# Substitutions in a minibinder against a Flavobacteriales AZL_007920/MXAN_0976 family protein

Target, possibly one domain of the protein: MNKIFALLLLFTVLFSCTDNNTMELYDKVQKPGEVNIKGFSKPDVLQLRFNGQPVTIDGKTSYTNKIETQLQFVLDQGETNKLSVYNNETGAEIAKYNITYDNIDDYKDLYFFNLPGIYLQTYAVKPQVNLGKVGFEFIFPNLGELSGTSLKNVKGILKRENGVVLAEFDNISKDNFTAVKVYSFFSSTAPVYLELYKPGTTEPYAGSKMIQVKLKQHTGANMIVLQEKMENGEWVVKGDIDVAEYL

Starting 71-residue binder: MIRRVIREIRRIIRKAIRNLRKLIRAIRRILRERGSLSQAEMSDHERNFLFIIYSALWDLGELLEEVEREQ

Computed backbone of the complex, before any changes:
Amino acid sequence: MNKIFALLLLFTVLFSCTDNNTMELYDKVQKPGEVNIKGFSKPDVLQLRFNGQPVTIDGKTSYTNKIETQLQFVLDQGETNKLSVYNNETGAEIAKYNITYDNIDDYKDLYFFNLPGIYLQTYAVKPQVNLGKVGFEFIFPNLGELSGTSLKNVKGILKRENGVVLAEFDNISKDNFTAVKVYSFFSSTAPVYLELYKPGTTEPYAGSKMIQVKLKQHTGANMIVLQEKMENGEWVVKGDIDVAEYL
Amino acid sequence: MIRRVIREIRRIIRKAIRNLRKLIRAIRRILRERGSLSQAEMSDHERNFLFIIYSALWDLGELLEEVEREQ
């Protein structure tokens, strides 16, 4: 990114200085830091703040839909730089990141989706799905919030209403989408059903109640966010948010 | 022959590092006079400018370490 500028600075410095013979040792007390932000928010309007200062993107300090920018700064050892995500309408802090000399590599790429009822911090790319095929991916960020399970992931079996297995997902986790599983499109009006089990078993993932998620299907990518939700006094699992609609 | 070229490259890199550090000191003196010493007080332009200079310094330091390892 800055190699051209570095070369220009080097050239300028070499010709502008006639200094003494004292050798100056290079140290690594400071280093350059860069956070590549690639976020999305709909319908909420967000504001990013870096060390309390609003981040300007294309002349604006609040933004919606695609939220893409680079934060460039100098990192000093022993200092913490705070990057915060605020809902601009409510003033609520949605997320906070503590960025340091030692952990900057964890924040070089910051991906998020702020969608109705969910803030999702994950890398997601719409998978390539051939014409006439249906692709599914799942993520389960609030697993255990209502069910009380301590499981870190679940197994999913995607079925037609008649019980034919379309795909199996051995690791639906809280933090990452599964790999895409693909099957041939057979009907735009028929729902599909995801059954959720303890990993490596055919036992329901929480208690004795079989958890079944009714899903719409369409050709191309379906990137479903699973959520434990309360309905009519009972917790259920819903897959109402498809991230592919926003990519 | 190759060793002579390497020694000359090393000398140029060290000189560039010294000059960039002088530039950084001058810039930080100006920023101190303007009250823009912390990252929270710097403008986006000032922060980006320092990032560029420190990037050049970092790259040169990494290159120097690599050249000195081949000695």

The site combined a target loop (Tyr26, Asp27, Lys28) with strand residues Gln30 to Glu34, Phe50 and Gln72 to Val74. Binder helix 2 lay across both, while helix 1 reached the loop and the target's N-terminal stretch. All structures here, and all effects on binding, were computed rather than measured. Residues below are the binder's unless assigned to the target.

## N19F, L20N, W58A

In helix 1, Asn19 hydrogen-bonded to the backbone of target Val13, a residue Leu20 grazed. In helix 2, Trp58 rested against target Lys28, Lys31 and Pro32. With these substitutions, predicted engagement was severely impaired. No reliable pose emerged, plausibly because alanine could not cover the surface the indole had.

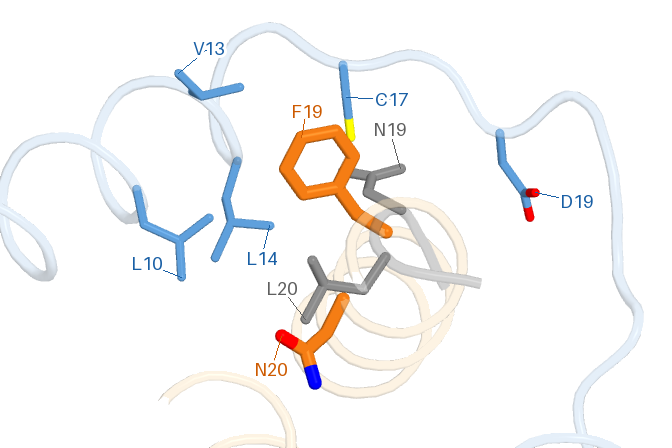
N19F and L20N near target Val13 and Cys17, with old side chains gray, new ones orange and target residues blue. Throughout, dashed lines are the polar contacts of just the one model drawn; the text counts only contacts that most of the models share.

## L37N, E41Q, L57R

Loop residues Leu37 and Glu41 had no steady partners, while Leu57 in helix 2 leaned on target Tyr26. This mutant was predicted to come out ahead and became the working design. Asn37 stayed free, Gln41 brushed target Gln53, and Arg57 formed a salt bridge with target Asp27. That pairing, with a new Tyr54 hydrogen bond to target Gln30, probably outweighed the salt bridges lost by Lys22 and Glu62.

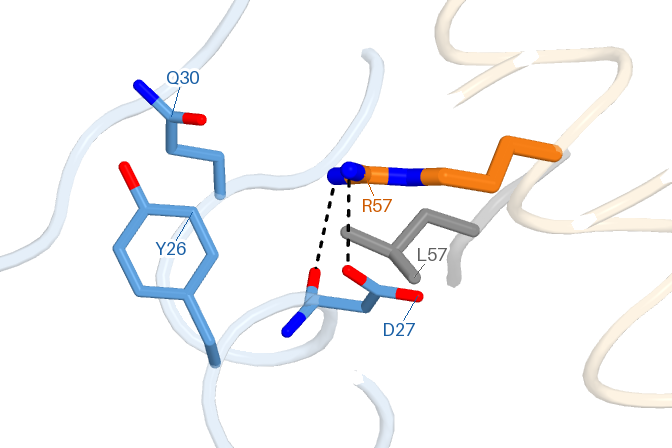
L57R beside target Tyr26, Asp27 and Gln30.

## Y54A, R57P

Tyr54 in helix 2 touched target Gln30 and Val74, and Arg57 paired with target Asp27. The computed effect was strongly unfavorable, with no dependable placement. Alanine removed a ring and proline likely disrupted the helix; either could have sufficed.

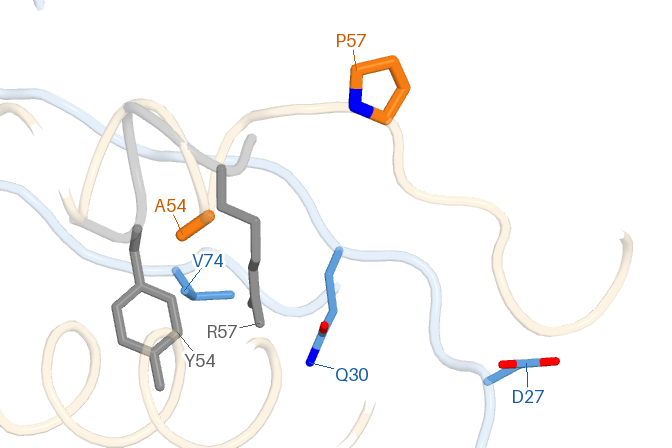
Y54A and R57P with target Asp27, Gln30 and Val74.

## Q41E, D44S, R57D

Gln41 and Asp44 only skimmed target Gln53 and Thr56, respectively, whereas Arg57 held target Asp27. Modelled engagement fell sharply, and the pose became uncertain. Placing one carboxylate opposite another was the likeliest cause.

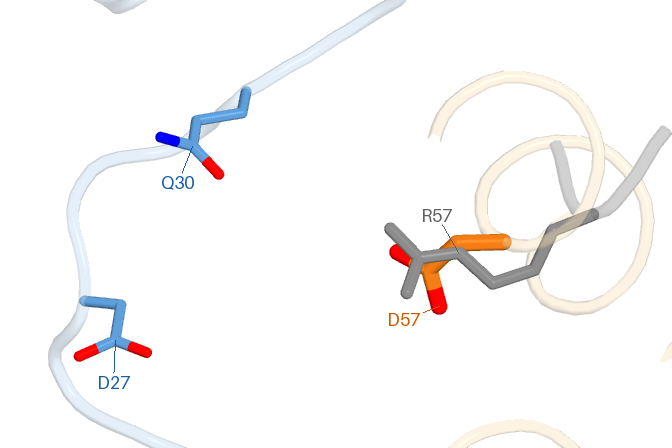
R57D near target Asp27 and Gln30.

## R18L, A40L, L50F

Arg18 grazed target Asp19 and Asn20, Leu50 grazed target Val74, and the loop backbone at Ala40 hydrogen-bonded to target Gln53. The mutant was predicted to finish far behind the working design. It had no trustworthy pose, and the light original contacts did not explain so large a drop.

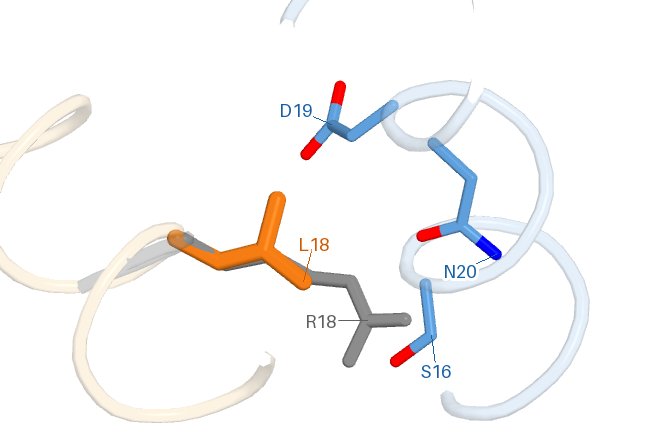
R18L overlaid on the earlier pose, near target Asp19 and Asn20.

## F51W, R57P

Phe51 in helix 2 sat on target Pro32, Gly33, Glu34, Gln72 and Phe73, while Arg57 bridged to target Asp27. The predicted effect was very unfavorable, leaving the docking unresolved. Proline alone could explain that, so tryptophan's fit remained unknown.

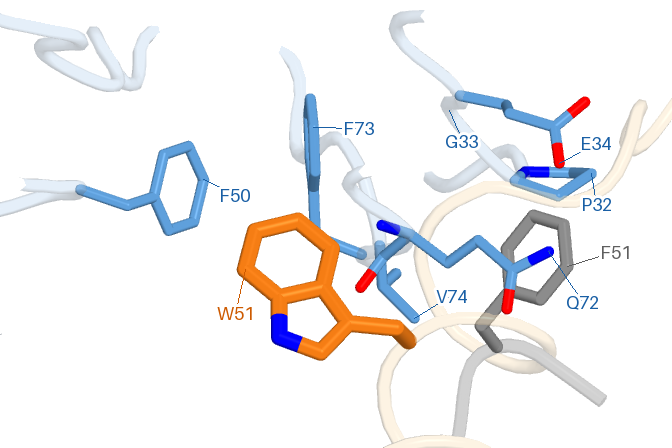
F51W overlaid on the earlier pose, among target Pro32, Gln72 and Phe73.

## R28H, W58S

Arg28 in helix 1 lightly touched target Gln30 and Val74, and Trp58 covered target Lys28, Lys31 and Pro32. Expected engagement was greatly weakened, with no credible pose. This second loss involving Trp58 suggested its broad ring mattered, though neither mutant isolated it.

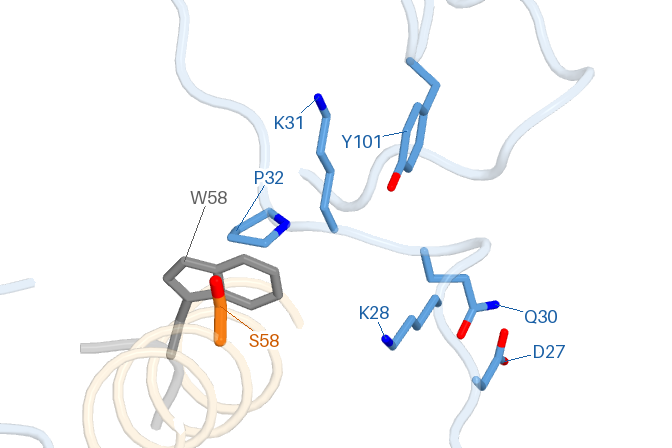
W58S against target Lys28, Lys31 and Pro32.

## F51K, R57E

Phe51 covered the target strands around Gly33, and Arg57 faced target Asp27. The prediction put this mutant far behind and could not place it reliably. Burying a lysine and setting acid against acid were both plausible penalties.

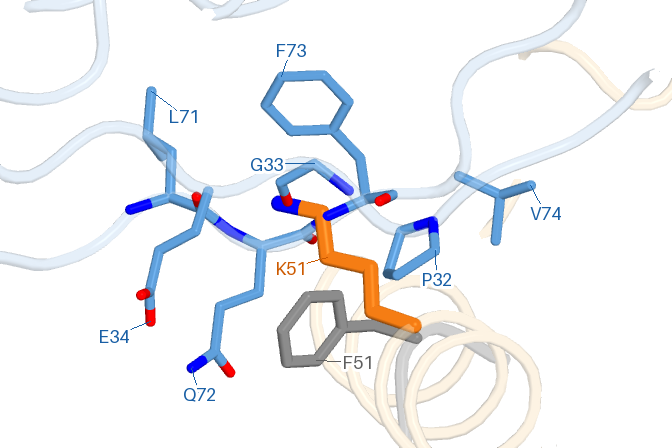
F51K overlaid on the earlier pose, near target Pro32, Glu34 and Phe73.

## D44E, N48K

Early in helix 2, Asp44 scarcely reached target Thr56, as did Asn48 target Gln72. The computed effect was favorable, and both substitutions were kept. Glu44 hydrogen-bonded to the backbone and side chain of target Thr56, and Lys48 lay against target Gln72. Longer side chains apparently closed both gaps. Arg47 also gained a hydrogen bond to target Gln53, and Glu62 regained its salt bridge with target Lys28.

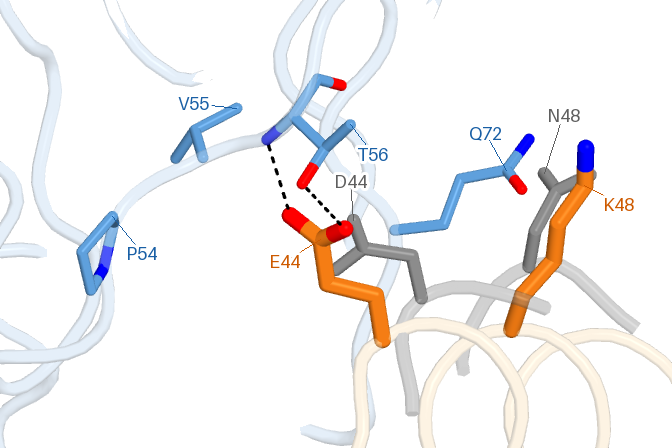
D44E and N48K with target Thr56 and Gln72.

## Q41E, G61L

Gln41 brushed target Gln53, and Gly61 in helix 2 hardly met target Tyr26. Predicted engagement was enhanced, making this the working design. Glu41 remained marginal, but Leu61 nestled against target Tyr26 and Lys28, probably filling space glycine had left empty. The pose shifted, giving Arg57 hydrogen bonds to the target backbone at Leu25 and Asp27 while Tyr54 lost its hydrogen bond.

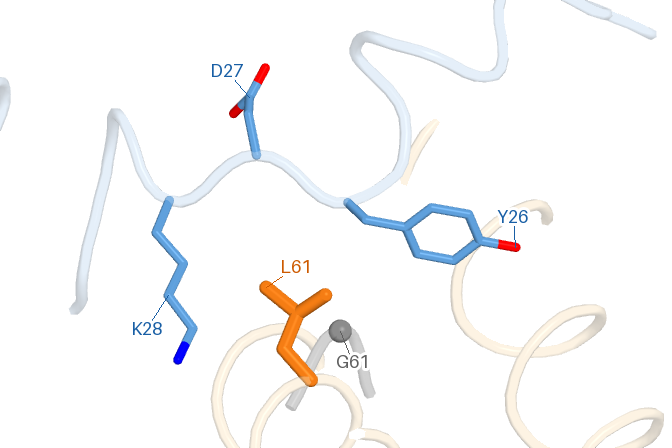
G61L beside target Tyr26 and Lys28.

## R18I, R25M, R47Y

Arg18 touched target Leu25, Arg25 paired with target Glu24, and Arg47 engaged target Phe50 and Gln53. The mutant was expected to trail far behind. Ile18 and Tyr47 found additional packing, but Met25 lost contact, and the shifted pose broke Arg57's salt bridge. Extra nonpolar contact seemingly could not repay the lost polar bonds.

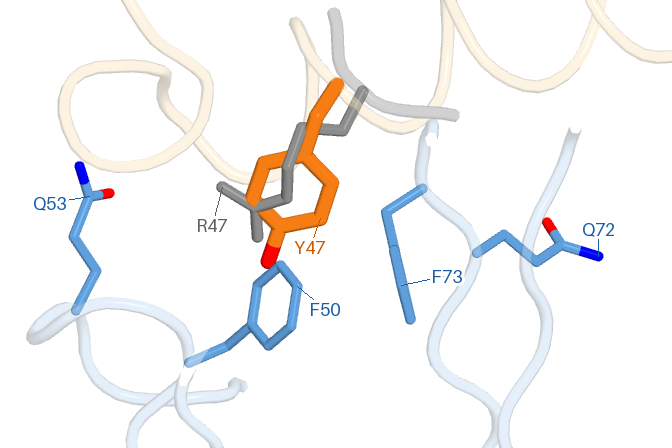
R47Y near target Phe50, Gln53 and Phe73.

## E44S, R57L

Glu44 held target Thr56, and Arg57 held target Leu25 and Asp27. The modelled effect was highly unfavorable. Ser44 made no steady contact, Leu57 moved to target Leu9, and helix 1 lost packing against target Leu25 and Tyr26. Removing both polar anchors probably let the binder slide.

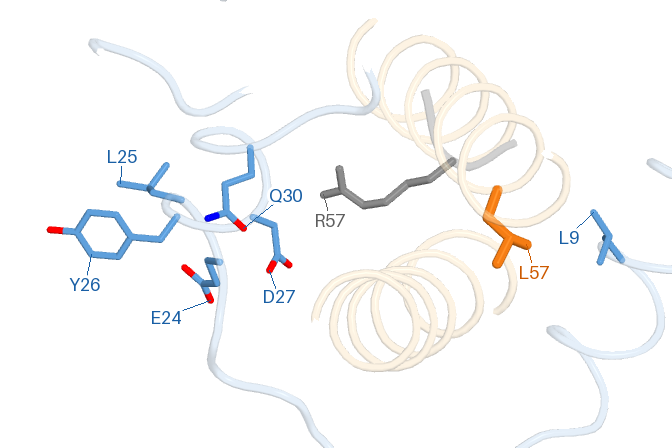
R57L with target Leu9, Leu25 and Asp27.

## F51I, R57Y

Phe51 lay on the target strands, and Arg57 gripped the target loop at Asp27. Computed engagement was badly impaired, and no convincing pose remained. Isoleucine lacks a flat ring and tyrosine a positive charge, so either may have been responsible.

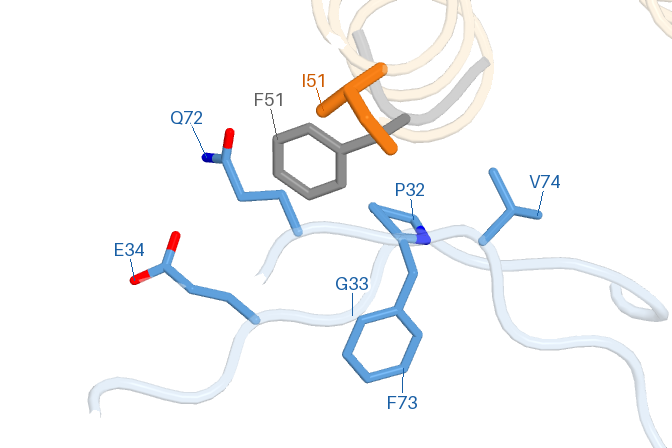
F51I among target Pro32, Gly33 and Phe73.

## R14M, A16W, Y54F

Arg14 touched target Tyr26, Ala16 was free, and Tyr54 met target Gln30 and Val74. This mutant was predicted to fall behind. Phe54 kept those partners and Trp16 reached target Val13, but Met14 and Ile17 left target Tyr26 as the pose shifted. The cost may therefore have come from helix 1 more than from the missing hydroxyl.

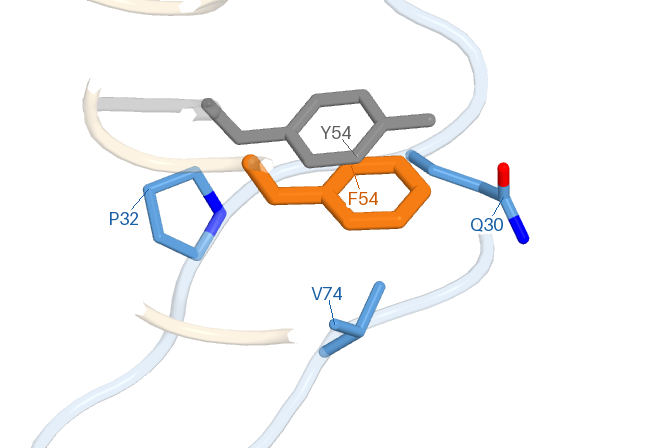
Y54F with target Gln30, Pro32 and Val74.

## E44F, R47E, E65D

Glu44 bonded to target Thr56, Arg47 contacted target Phe50 and Gln53, and Glu65 paired with target Lys28. The predicted effect was unfavorable. In a shifted pose, Asp65 kept the salt bridge, Phe44 had no steady partner and Glu47 touched target Phe73. Lost hydrogen bonds at positions 44 and 47 were the likely cause.

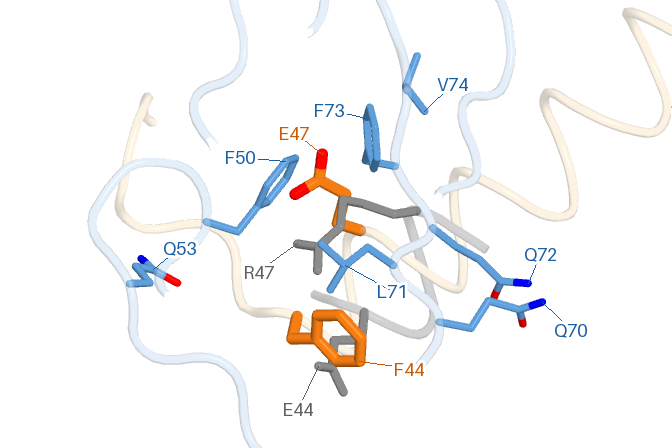
R47E and E44F near target Phe50, Gln53 and Phe73.

## E44D, R57L

Glu44 and Arg57 tied helix 2 to target Thr56 and Asp27, respectively. Modelled engagement was much reduced. Asp44 kept the charge but lost the contact, suggesting that reach mattered. Leu57 again moved to target Leu9, however, so the blame could not be divided.

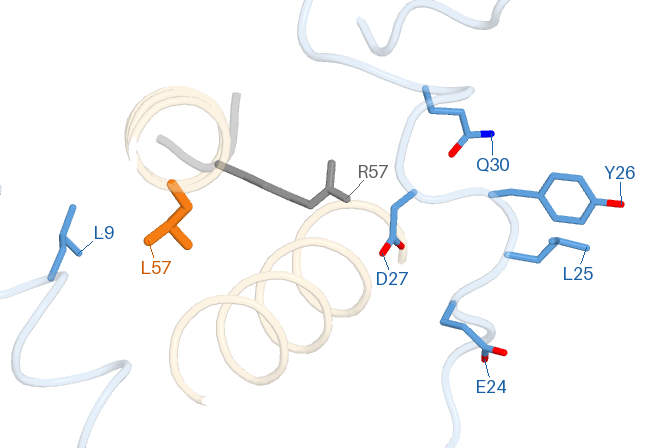
R57L near target Leu9, Tyr26 and Asp27.

## R18I, I52W, L61V

Arg18 touched target Leu25, Ile52 was free, and Leu61 spanned target Tyr26 and Lys28. The mutant was predicted to come out behind the working design. Ile18 kept its contact and Trp52 found target Phe5, but Val61 no longer reached target Lys28 and Arg57 lost its salt bridge. Those losses probably outweighed the new packing.

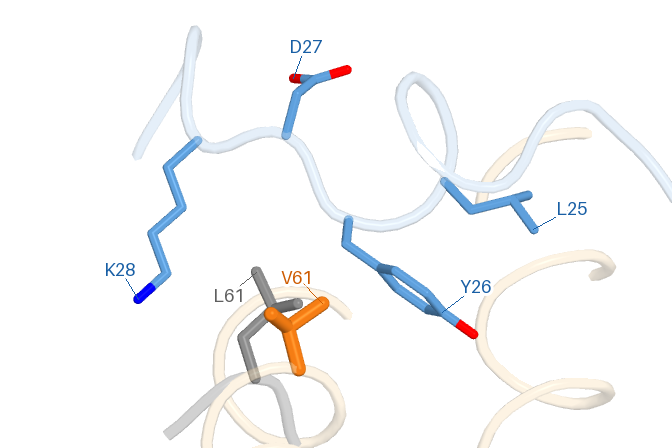
L61V beside target Tyr26 and Lys28.

## What the predictions favored

The best design carried L37N, D44E, N48K, L57R and G61L, with position 41 back at glutamate. Its predicted binding was far better than the starting binder's, and its interface was modelled with confidence.

Final sequence: MIRRVIREIRRIIRKAIRNLRKLIRAIRRILRERGSNSQAEMSEHERKFLFIIYSARWDLLELLEEVEREQ

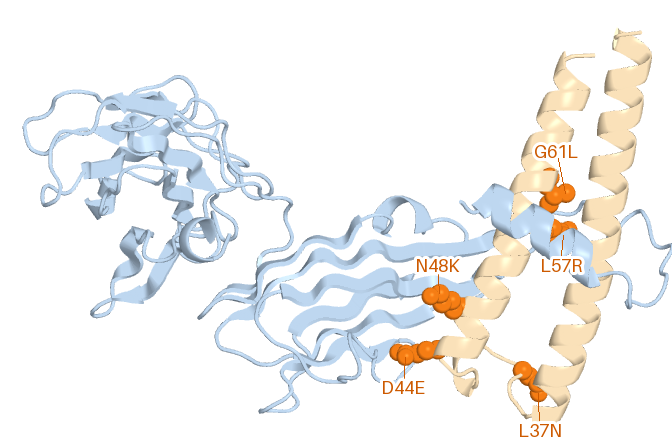
The final complex, with the target pale blue, the binder pale orange and side chains that differ from the start as orange spheres.

Because substitutions always came in groups, each position's role is an inference. The predictions favored an aromatic center on helix 2, with Phe51 over the target strands, Tyr54 by target Gln30 and Val74, and Trp58 by target Pro32. At the target loop they favored arginine at 57 for target Asp27 and nearby backbone, a leucine-sized side chain at 61 for target Tyr26 and Lys28, and acids at 62 and 65 for that same lysine.

At the helix's other end, long polar side chains fared best: Glu44 for target Thr56, Arg47 for target Gln53 and Lys48 for target Gln72. Helix 1 added packing on target Leu25 and Tyr26, with Arg21 and Arg25 facing target Glu24.

The predictions argued against proline, acids or other uncharged residues at 57, small residues at 58, shortening Glu44, and trading polar anchors for hydrophobic bulk. Mutants that added tryptophan contacts with the target's N-terminal stretch brought no net predicted gain.